Replacements in a nanobody designed against the E9imm peptide

Target, the E9imm peptide from Streptomyces: MRPMEMSRAEAAALVQRIMDADYASKDEVDGWLGRLDRALACPSGHVSGLIFWPPERELSADEVVGQALAYRPIPLGGRAESETR

Starting binder, a nanobody (VHH): EVQLVESGGGLVQPGGSLRLSCAASGFTSSILAMGWFRQAPGQEREFVALIRIKSGGTDYSDSAKGRFTISRDNAKNTVYLQMNSLKPEDTGVYFCAAAVRRGYYSSAEDYDYWGQGTQVTVSS

Computed backbone of the complex, before any changes:
Amino acid sequence: MRPMEMSRAEAAALVQRIMDADYASKDEVDGWLGRLDRALACPSGHVSGLIFWPPERELSADEVVGQALAYRPIPLGGRAESETR
Amino acid sequence: EVQLVESGGGLVQPGGSLRLSCAASGFTSSILAMGWFRQAPGQEREFVALIRIKSGGTDYSDSAKGRFTISRDNAKNTVYLQMNSLKPEDTGVYFCAAAVRRGYYSSAEDYDYWGQGTQVTVSS
């Protein structure tokens, strides 16, 4: 099977299962988090950070996927006025 | 009002068994996991076992594996800890905990509600 093709909706559904503790073991959820990092083109551990250790507030499953898809290293000369939050 | 009520603690000889119970009531949010922690005098509270409510999946500390079993009543928010082959180092206050927030649940910080604790003493 080709494990890398996951739609946005499928990723959000898997994130929701993680948030609901709908997994059998730590090993299983770690496997699911690895799949999500790869499918969403994130560094290892990024999706788990968004789910379990969000910097400000708990995110919905859709928000986790959206923020993971928006992951980009900030190039030099990044936005100075983005302090509105 | 949310309550966790433990029972089943007591005095037992080494090699003996005890079964702890924890009944959860008053929850308006779904419980995601329930766990058992223990605290010996002068020590920090340490993880023993957890069960995920939706999946039924369990995890154990290294000291509990093979001797302790966490389980739940399918019809109720009640969990049990069957403790076999008890040793003096198992002595302590055992706390039931429940989580309504996301987490891995092997750390005390992942749990939102705690019982009062039940004493387990393993001594000859």

The site on the target includes the helical residues Met19, Asp20, Lys26, Val29, Asp30, Leu33, Ser48, Ile51 and Phe52, the loop from Ala21 to Ser25, and the loop residues Trp53, Glu58 and Leu59. At the start, the binder's Leu32 in CDR1 rests on target Asp20, while its Arg52, Lys54 and Ser55 in CDR2 cover the Ala21–Ser25 loop. Its Arg102 and Tyr104 in CDR3 both reach target Phe52.

Residues are numbered sequentially along each chain, not by an antibody scheme. The structures and binding effects are all model predictions, and experiments might show something different. Every replacement is in the binder, and each mutant is built from and compared with the working design, the best one so far.

Mutant 1. Problem: What consequence does Tyr105→Ile have for binding? Solution: Predicted binding becomes weaker. In CDR3, the tyrosine grazes target Ala21 and Tyr23, whereas isoleucine grazes only Tyr23. Binder Arg52 also loses its contact with Ala21, although binder Arg102 gains a salt bridge to target Glu58. The ring may help seat the binder against the loop, and Tyr105 stays.

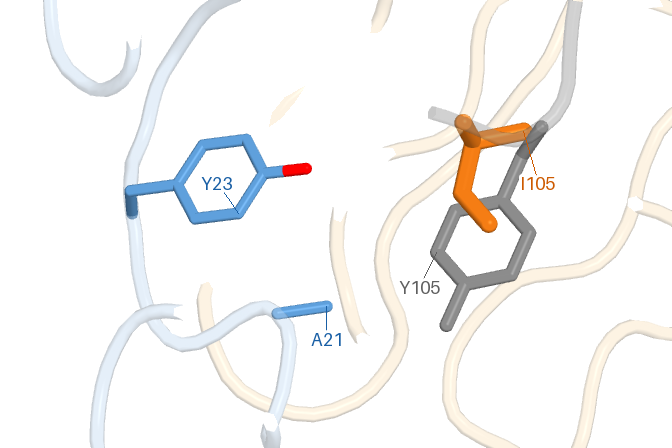
Tyr105→Ile beside target Ala21 and Tyr23, with the old side chain gray, the new one orange and the target residues blue. Only one of the repeated predictions is pictured each time, with dashes for its possible hydrogen bonds; the text goes by what most predictions agree on, which may be fewer bonds.

Mutant 2. Problem: Before Arg102→Lys goes on the order sheet, does it hurt binding? Solution: Yes, predicted binding suffers. This CDR3 arginine lies against target Met19, Phe52 and Glu58 and hydrogen-bonds to the backbone of target Leu59. Lysine adds contact with Ile51 and a salt bridge to Glu58 but loses that hydrogen bond. Positive charge alone seems not to substitute for arginine's longer reach and branched tip, so Arg102 stays.

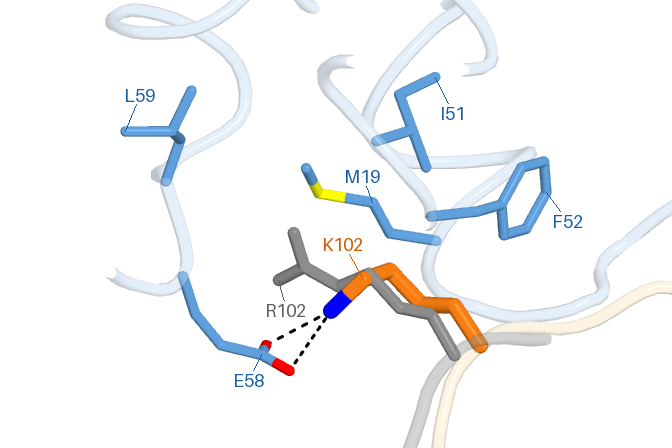
Arg102→Lys among target Met19, Ile51, Phe52, Glu58 and Leu59.

Mutant 3. Problem: Would ordering Ser106→Phe give a better binder? Solution: Yes, a better binder is predicted. Serine at this CDR3 position has no steady contact, while phenylalanine reaches target Lys26. Its ring probably benefits from covering the hydrocarbon part of the lysine. Phe106 enters the working design.

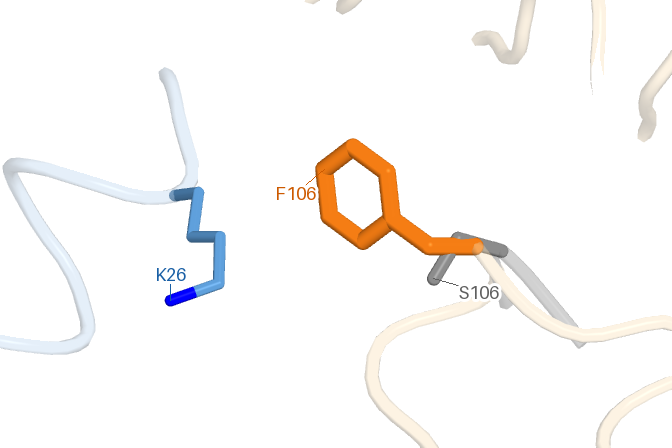
Ser106→Phe beside target Lys26.

Mutant 4. Problem: What do Arg52→Phe, Lys54→Arg and Ser107→Tyr together do to binding? Solution: Predicted binding becomes much weaker. In CDR2, phenylalanine still lies along the target loop but lacks the arginine's hydrogen bond to the Ala24 backbone. Arg54 keeps a salt bridge to target Asp20 and leaves Asp22, while Tyr107 in CDR3 only brushes target Trp53. Despite some gains elsewhere, binder Ser55 loses its packing against the loop, and binder Arg102 leaves target Phe52. No single replacement can be blamed, and none is kept.

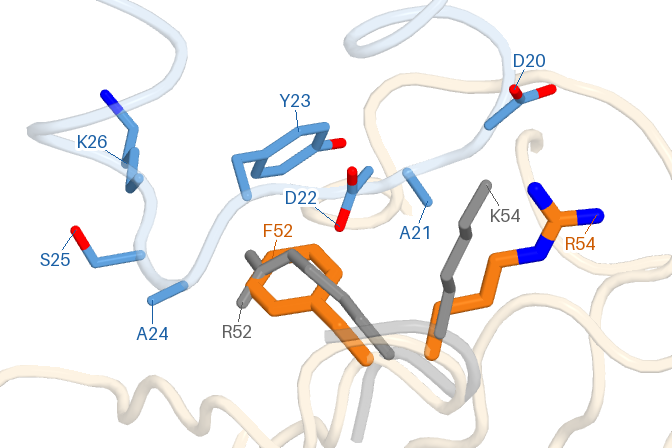
Arg52→Phe and Lys54→Arg along target Asp20 to Lys26.

Mutant 5. Problem: Does Tyr104→Arg hurt binding? Solution: No, it is predicted to help. The tyrosine sits against target Val29, Leu33, Phe52 and Trp53. Arginine keeps only Phe52 from that group but forms a salt bridge to target Asp30. The charge pair apparently outweighs both the lost packing and the nearby positive charge of target Lys26. Arg104 is carried forward.

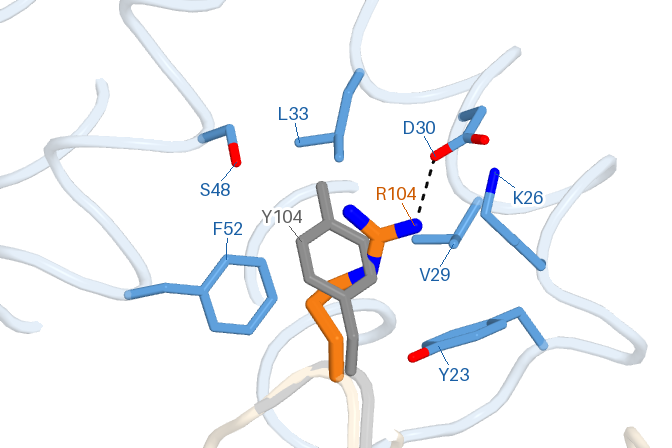
Tyr104→Arg among target Lys26, Val29, Asp30, Leu33 and Phe52.

Mutant 6. Problem: Would combining Ala33→Val, Arg52→Tyr and Asp112→Gln give a better binder? Solution: Yes, the prediction is a better binder. Val33 in CDR1 just reaches target Ala21, and position 112 in CDR3 has no steady contact before or after. Tyr52 lies along target Tyr23, Ala24 and Ser25, giving up the arginine's Ala21 contact and its hydrogen bond to Ala24. Binder Tyr105 now settles on Ala21, and binder Ser55 shifts its packing from target Asp22 and Tyr23 to Ala24. The fit around the loop may improve, but the credit cannot be divided. All three enter the working design.

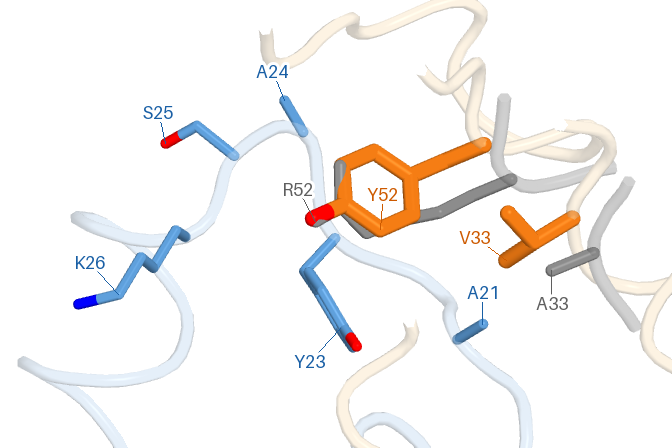
Arg52→Tyr and Ala33→Val beside target Ala21, Tyr23, Ala24 and Ser25.

Mutant 7. Problem: What consequence does Arg104→Tyr have for binding? Solution: Modelled binding becomes weaker. In the current setting both side chains touch target Phe52 and Trp53, but tyrosine offers target Asp30 a hydrogen bond in place of a salt bridge. Binder Lys54 also loses its salt bridge to target Asp20. The result suggests that Asp30 prefers a charged partner, and Arg104 stays.

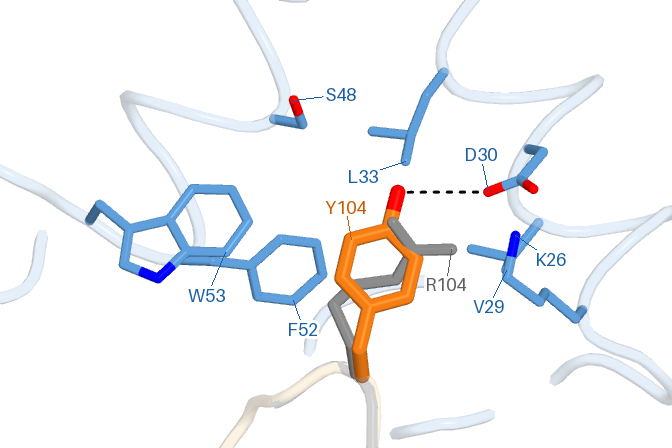
Arg104→Tyr near target Lys26, Asp30, Phe52 and Trp53.

Mutant 8. Problem: Do Lys54→Arg, Gly103→Tyr and Arg104→Phe together hurt binding? Solution: Yes, binding is expected to suffer. Arg54 keeps the lysine's partners, and Tyr103 in CDR3 merely skims target Tyr23 and Phe52, as glycine does. Phe104 adds packing against target Lys26 and Leu33 but cannot pair with Asp30. Binder Ser55 and Asp59 also lose packing against target Ala24 and Lys26, respectively. The missing salt bridge is a plausible cause, though it is not isolated here. The working design is unchanged.

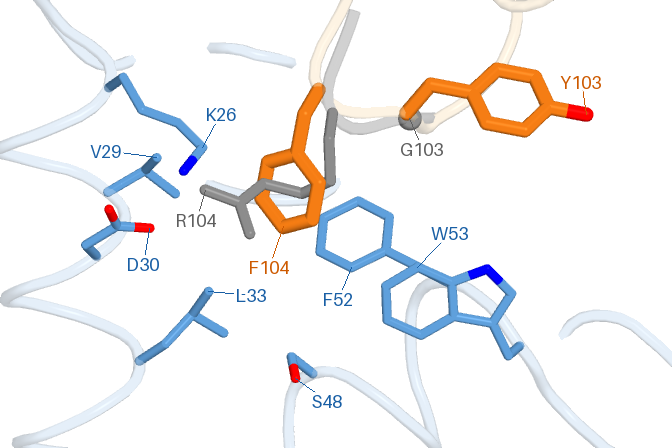
Arg104→Phe and Gly103→Tyr near target Lys26, Asp30, Leu33, Phe52 and Trp53.

Mutant 9. Problem: Would ordering Asp59→Lys give a better binder? Solution: No, a far worse binder is predicted. This CDR2 aspartate touches target Ser25 and Lys26 and hydrogen-bonds to the Lys26 backbone. The mutant cannot be placed reliably on the target, so its contacts are unknown. Lysine presumably forfeits the hydrogen bond and brings like charges together. Asp59 stays.

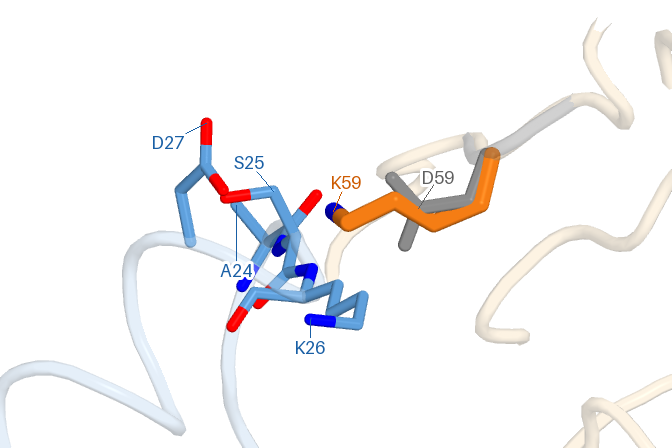
Asp59→Lys, laid onto the earlier design's pose, beside target Ala24, Ser25, Lys26 and Asp27.

Mutant 10. Problem: What does Tyr52→Val do to binding? Solution: Predicted binding becomes much weaker. The tyrosine spans target Tyr23, Ala24 and Ser25, and with valine no dependable binding arrangement emerges. A short, branched side chain probably cannot cover this stretch of loop. Tyr52 stays.

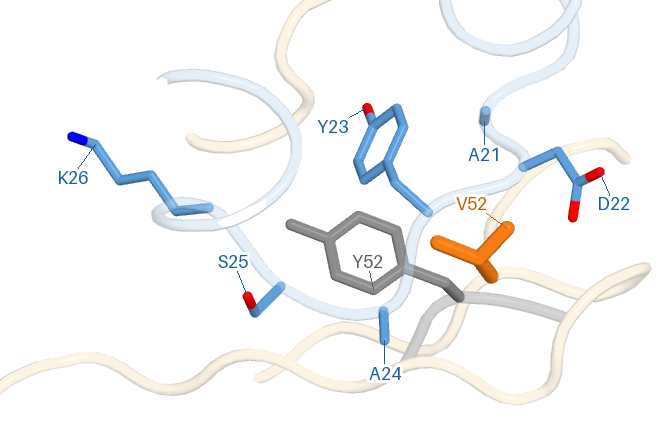
Tyr52→Val along target Ala21 to Lys26.

Mutant 11. Problem: Before Arg104→Ser is ordered, does it hurt binding? Solution: Yes, computed binding suffers. Serine makes no lasting contact, so the salt bridge to target Asp30 and the packing against Phe52 and Trp53 disappear. Removing the like charge near target Lys26 seems too little compensation, and Arg104 stays.

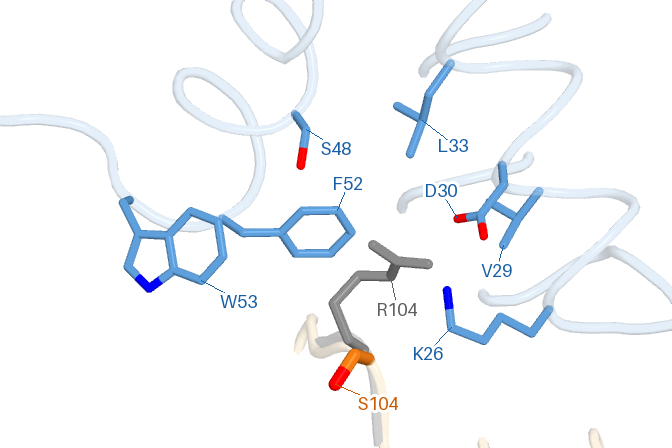
Arg104→Ser near target Lys26, Asp30, Phe52 and Trp53.

Mutant 12. Problem: Would Ser55→Lys give a better binder? Solution: No, a roughly equivalent one is predicted. Serine hydrogen-bonds to the backbone of target Tyr23 and touches Ala24. Lysine trades that bond for broader loop packing and a salt bridge to target Asp22, but it approaches the positive target Arg17, and binder Tyr105 loses its packing against Ala21. Gains and losses appear to cancel, and Ser55 stays.

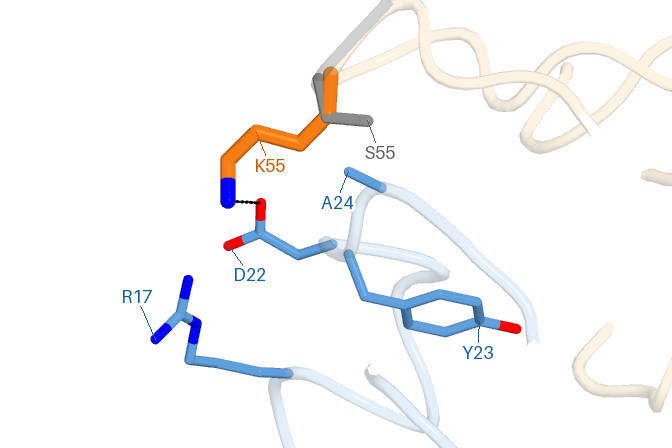
Ser55→Lys among target Arg17, Asp22, Tyr23 and Ala24.

Mutant 13. Problem: What consequence does Leu32→His have for binding? Solution: Essentially none is predicted. Histidine keeps leucine's contact with target Asp20, hydrogen-bonds to its backbone and also reaches Ala21. Meanwhile binder Lys54 loses its salt bridge to Asp20, which may offset those gains. Leu32 stays.

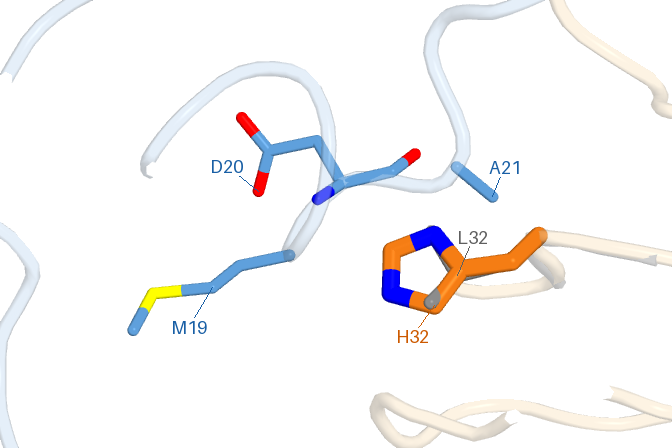
Leu32→His beside target Met19, Asp20 and Ala21.

Mutant 14. Problem: Does Arg104→Gly hurt binding? Solution: Yes, predicted binding suffers. With no side chain, glycine retains none of arginine's contacts with target Asp30, Phe52 and Trp53. As with serine, lack of reach and charge is the likely reason. Arg104 stays.

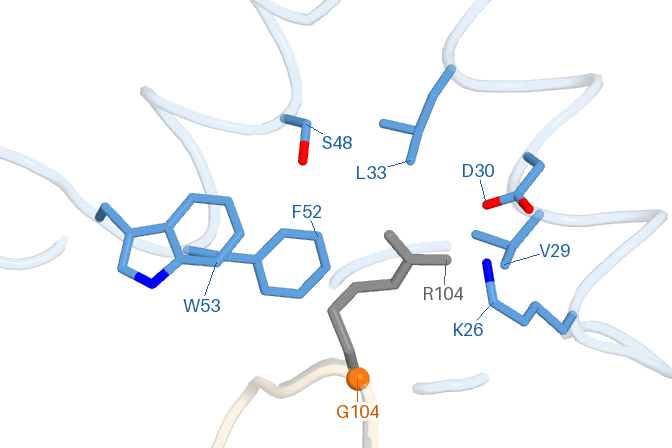
Arg104→Gly near target Lys26, Asp30, Phe52 and Trp53.

Mutant 15. Problem: Would ordering Gly103→Asp give a better binder? Solution: No, an about equivalent binder is expected. Both residues only skim target Tyr23 and Phe52, and the added carboxylate finds no partner on the target. Binder Ser55 loses its packing against target Ala24 at little apparent cost. Gly103 stays.

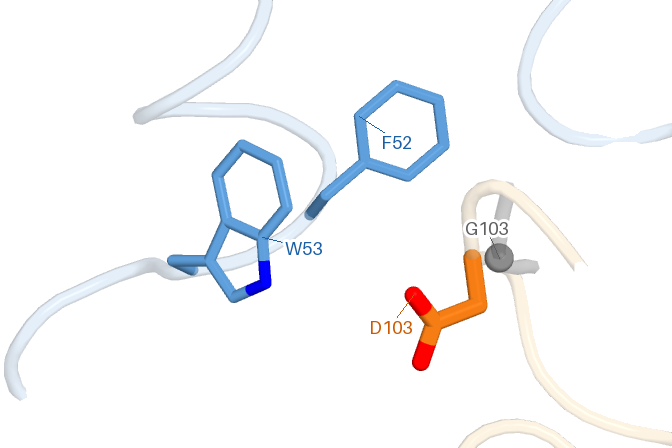
Gly103→Asp beside target Phe52 and Trp53.

Mutant 16. Problem: What do Thr58→Trp, Arg104→Val and Tyr105→Val together do to binding? Solution: Modelled binding becomes much weaker. In CDR2, position 58 goes from grazing target Ala24 to forming a backbone-to-backbone hydrogen bond with it. Val104 still touches target Phe52 and Trp53 but loses Asp30, Val105 no longer reaches target Ala21, and binder Lys54 loses its salt bridge to target Asp20. These losses probably add up, though their shares are unknown. None of the replacements is kept.

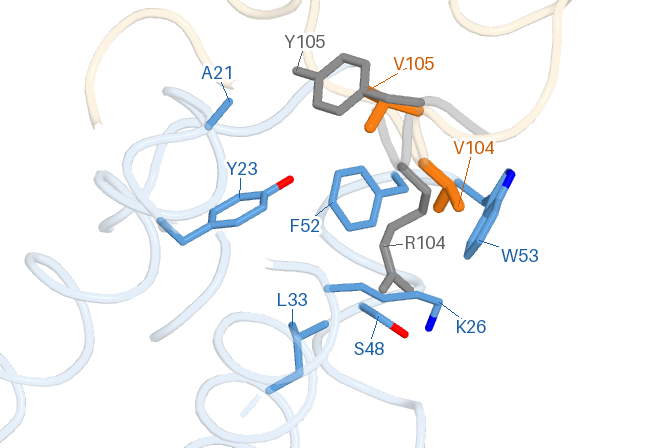
Arg104→Val and Tyr105→Val near target Ala21, Tyr23, Phe52 and Trp53.

Mutant 17. Problem: Do Gly103→Asn, Arg104→Pro and Phe106→Tyr together hurt binding? Solution: Yes, binding is predicted to suffer. Asn103 remains at the fringe of the interface, and Tyr106 rests on target Lys26 as phenylalanine does. Pro104 keeps target Phe52 and Trp53 but gives up the Asp30 salt bridge. Binder Lys54 loses its salt bridge too, and binder Asp59 loses its contact with target Ser25 and its hydrogen bond to Lys26. The lost polar contacts may explain the decline, and the working design is unchanged.

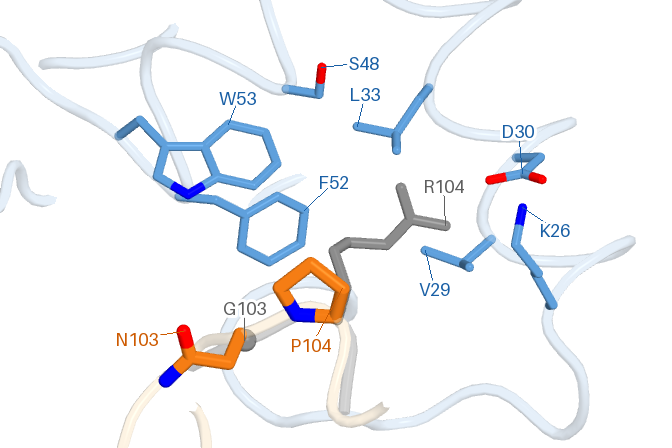
Arg104→Pro and Gly103→Asn near target Lys26, Asp30, Phe52 and Trp53.

Mutant 18. Problem: Would ordering Gly57→Met give a better binder? Solution: No, the prediction is a far worse binder. This CDR2 glycine only brushes target Ala24, and the mutant has no reliable placement, so contacts do not explain the size of the drop. There may be no room for a side chain, or CDR2 may need a backbone shape that favors glycine. Gly57 stays.

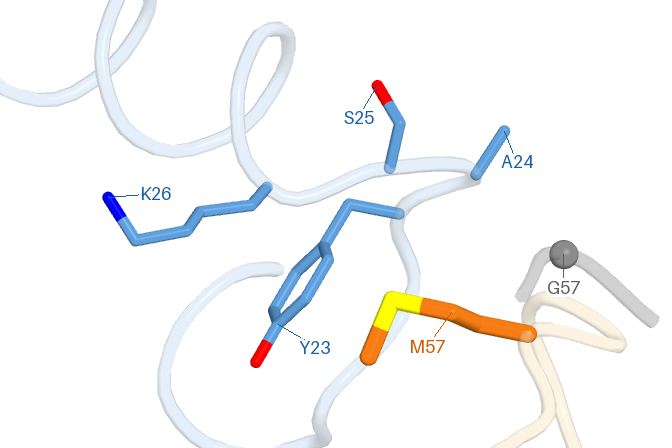
Gly57→Met beside target Tyr23, Ala24, Ser25 and Lys26.

The best design overall is mutant 6, which carries Ala33→Val, Arg52→Tyr, Tyr104→Arg, Ser106→Phe and Asp112→Gln. It is predicted to bind far better than the starting design, and its interface is modelled with confidence.

Final sequence: EVQLVESGGGLVQPGGSLRLSCAASGFTSSILVMGWFRQAPGQEREFVALIYIKSGGTDYSDSAKGRFTISRDNAKNTVYLQMNSLKPEDTGVYFCAAAVRRGRYFSAEDYQYWGQGTQVTVSS

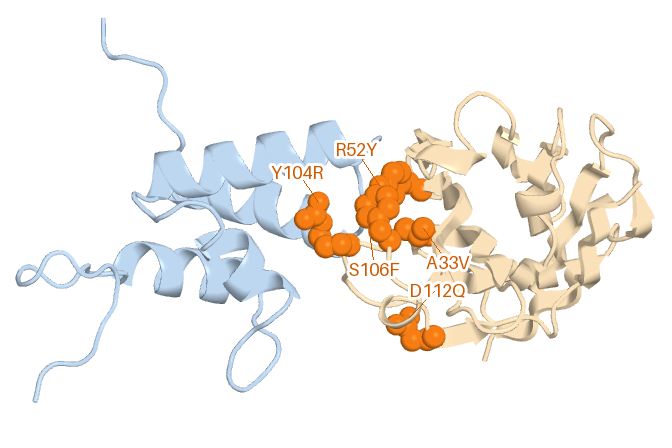
The whole final complex, with the target pale blue, the binder pale orange and the side chains that differ from the start as orange spheres.

Along the target's Ala21–Lys26 stretch, the predictions favor a closely fitted CDR2. It has a broad side chain such as tyrosine at binder position 52, glycine at 57, and aspartate at 59 to bond with the backbone of target Lys26. Valine, methionine and lysine at those respective positions each carry a large predicted cost.

In the binder's CDR3, the predictions favor arginine at 102 to reach the backbone of target Leu59, and arginine at 104 to pair with target Asp30 while lying against Phe52 and Trp53. They also favor aromatic rings at 105 and 106, beside target Ala21 and Lys26. The choices to avoid are lysine at 102, uncharged residues at 104 and branched aliphatic ones at 105. Binder positions 32, 55 and 103 tolerate histidine, lysine and aspartate, respectively, but with no predicted gain, so a new contact should always be weighed against those it displaces.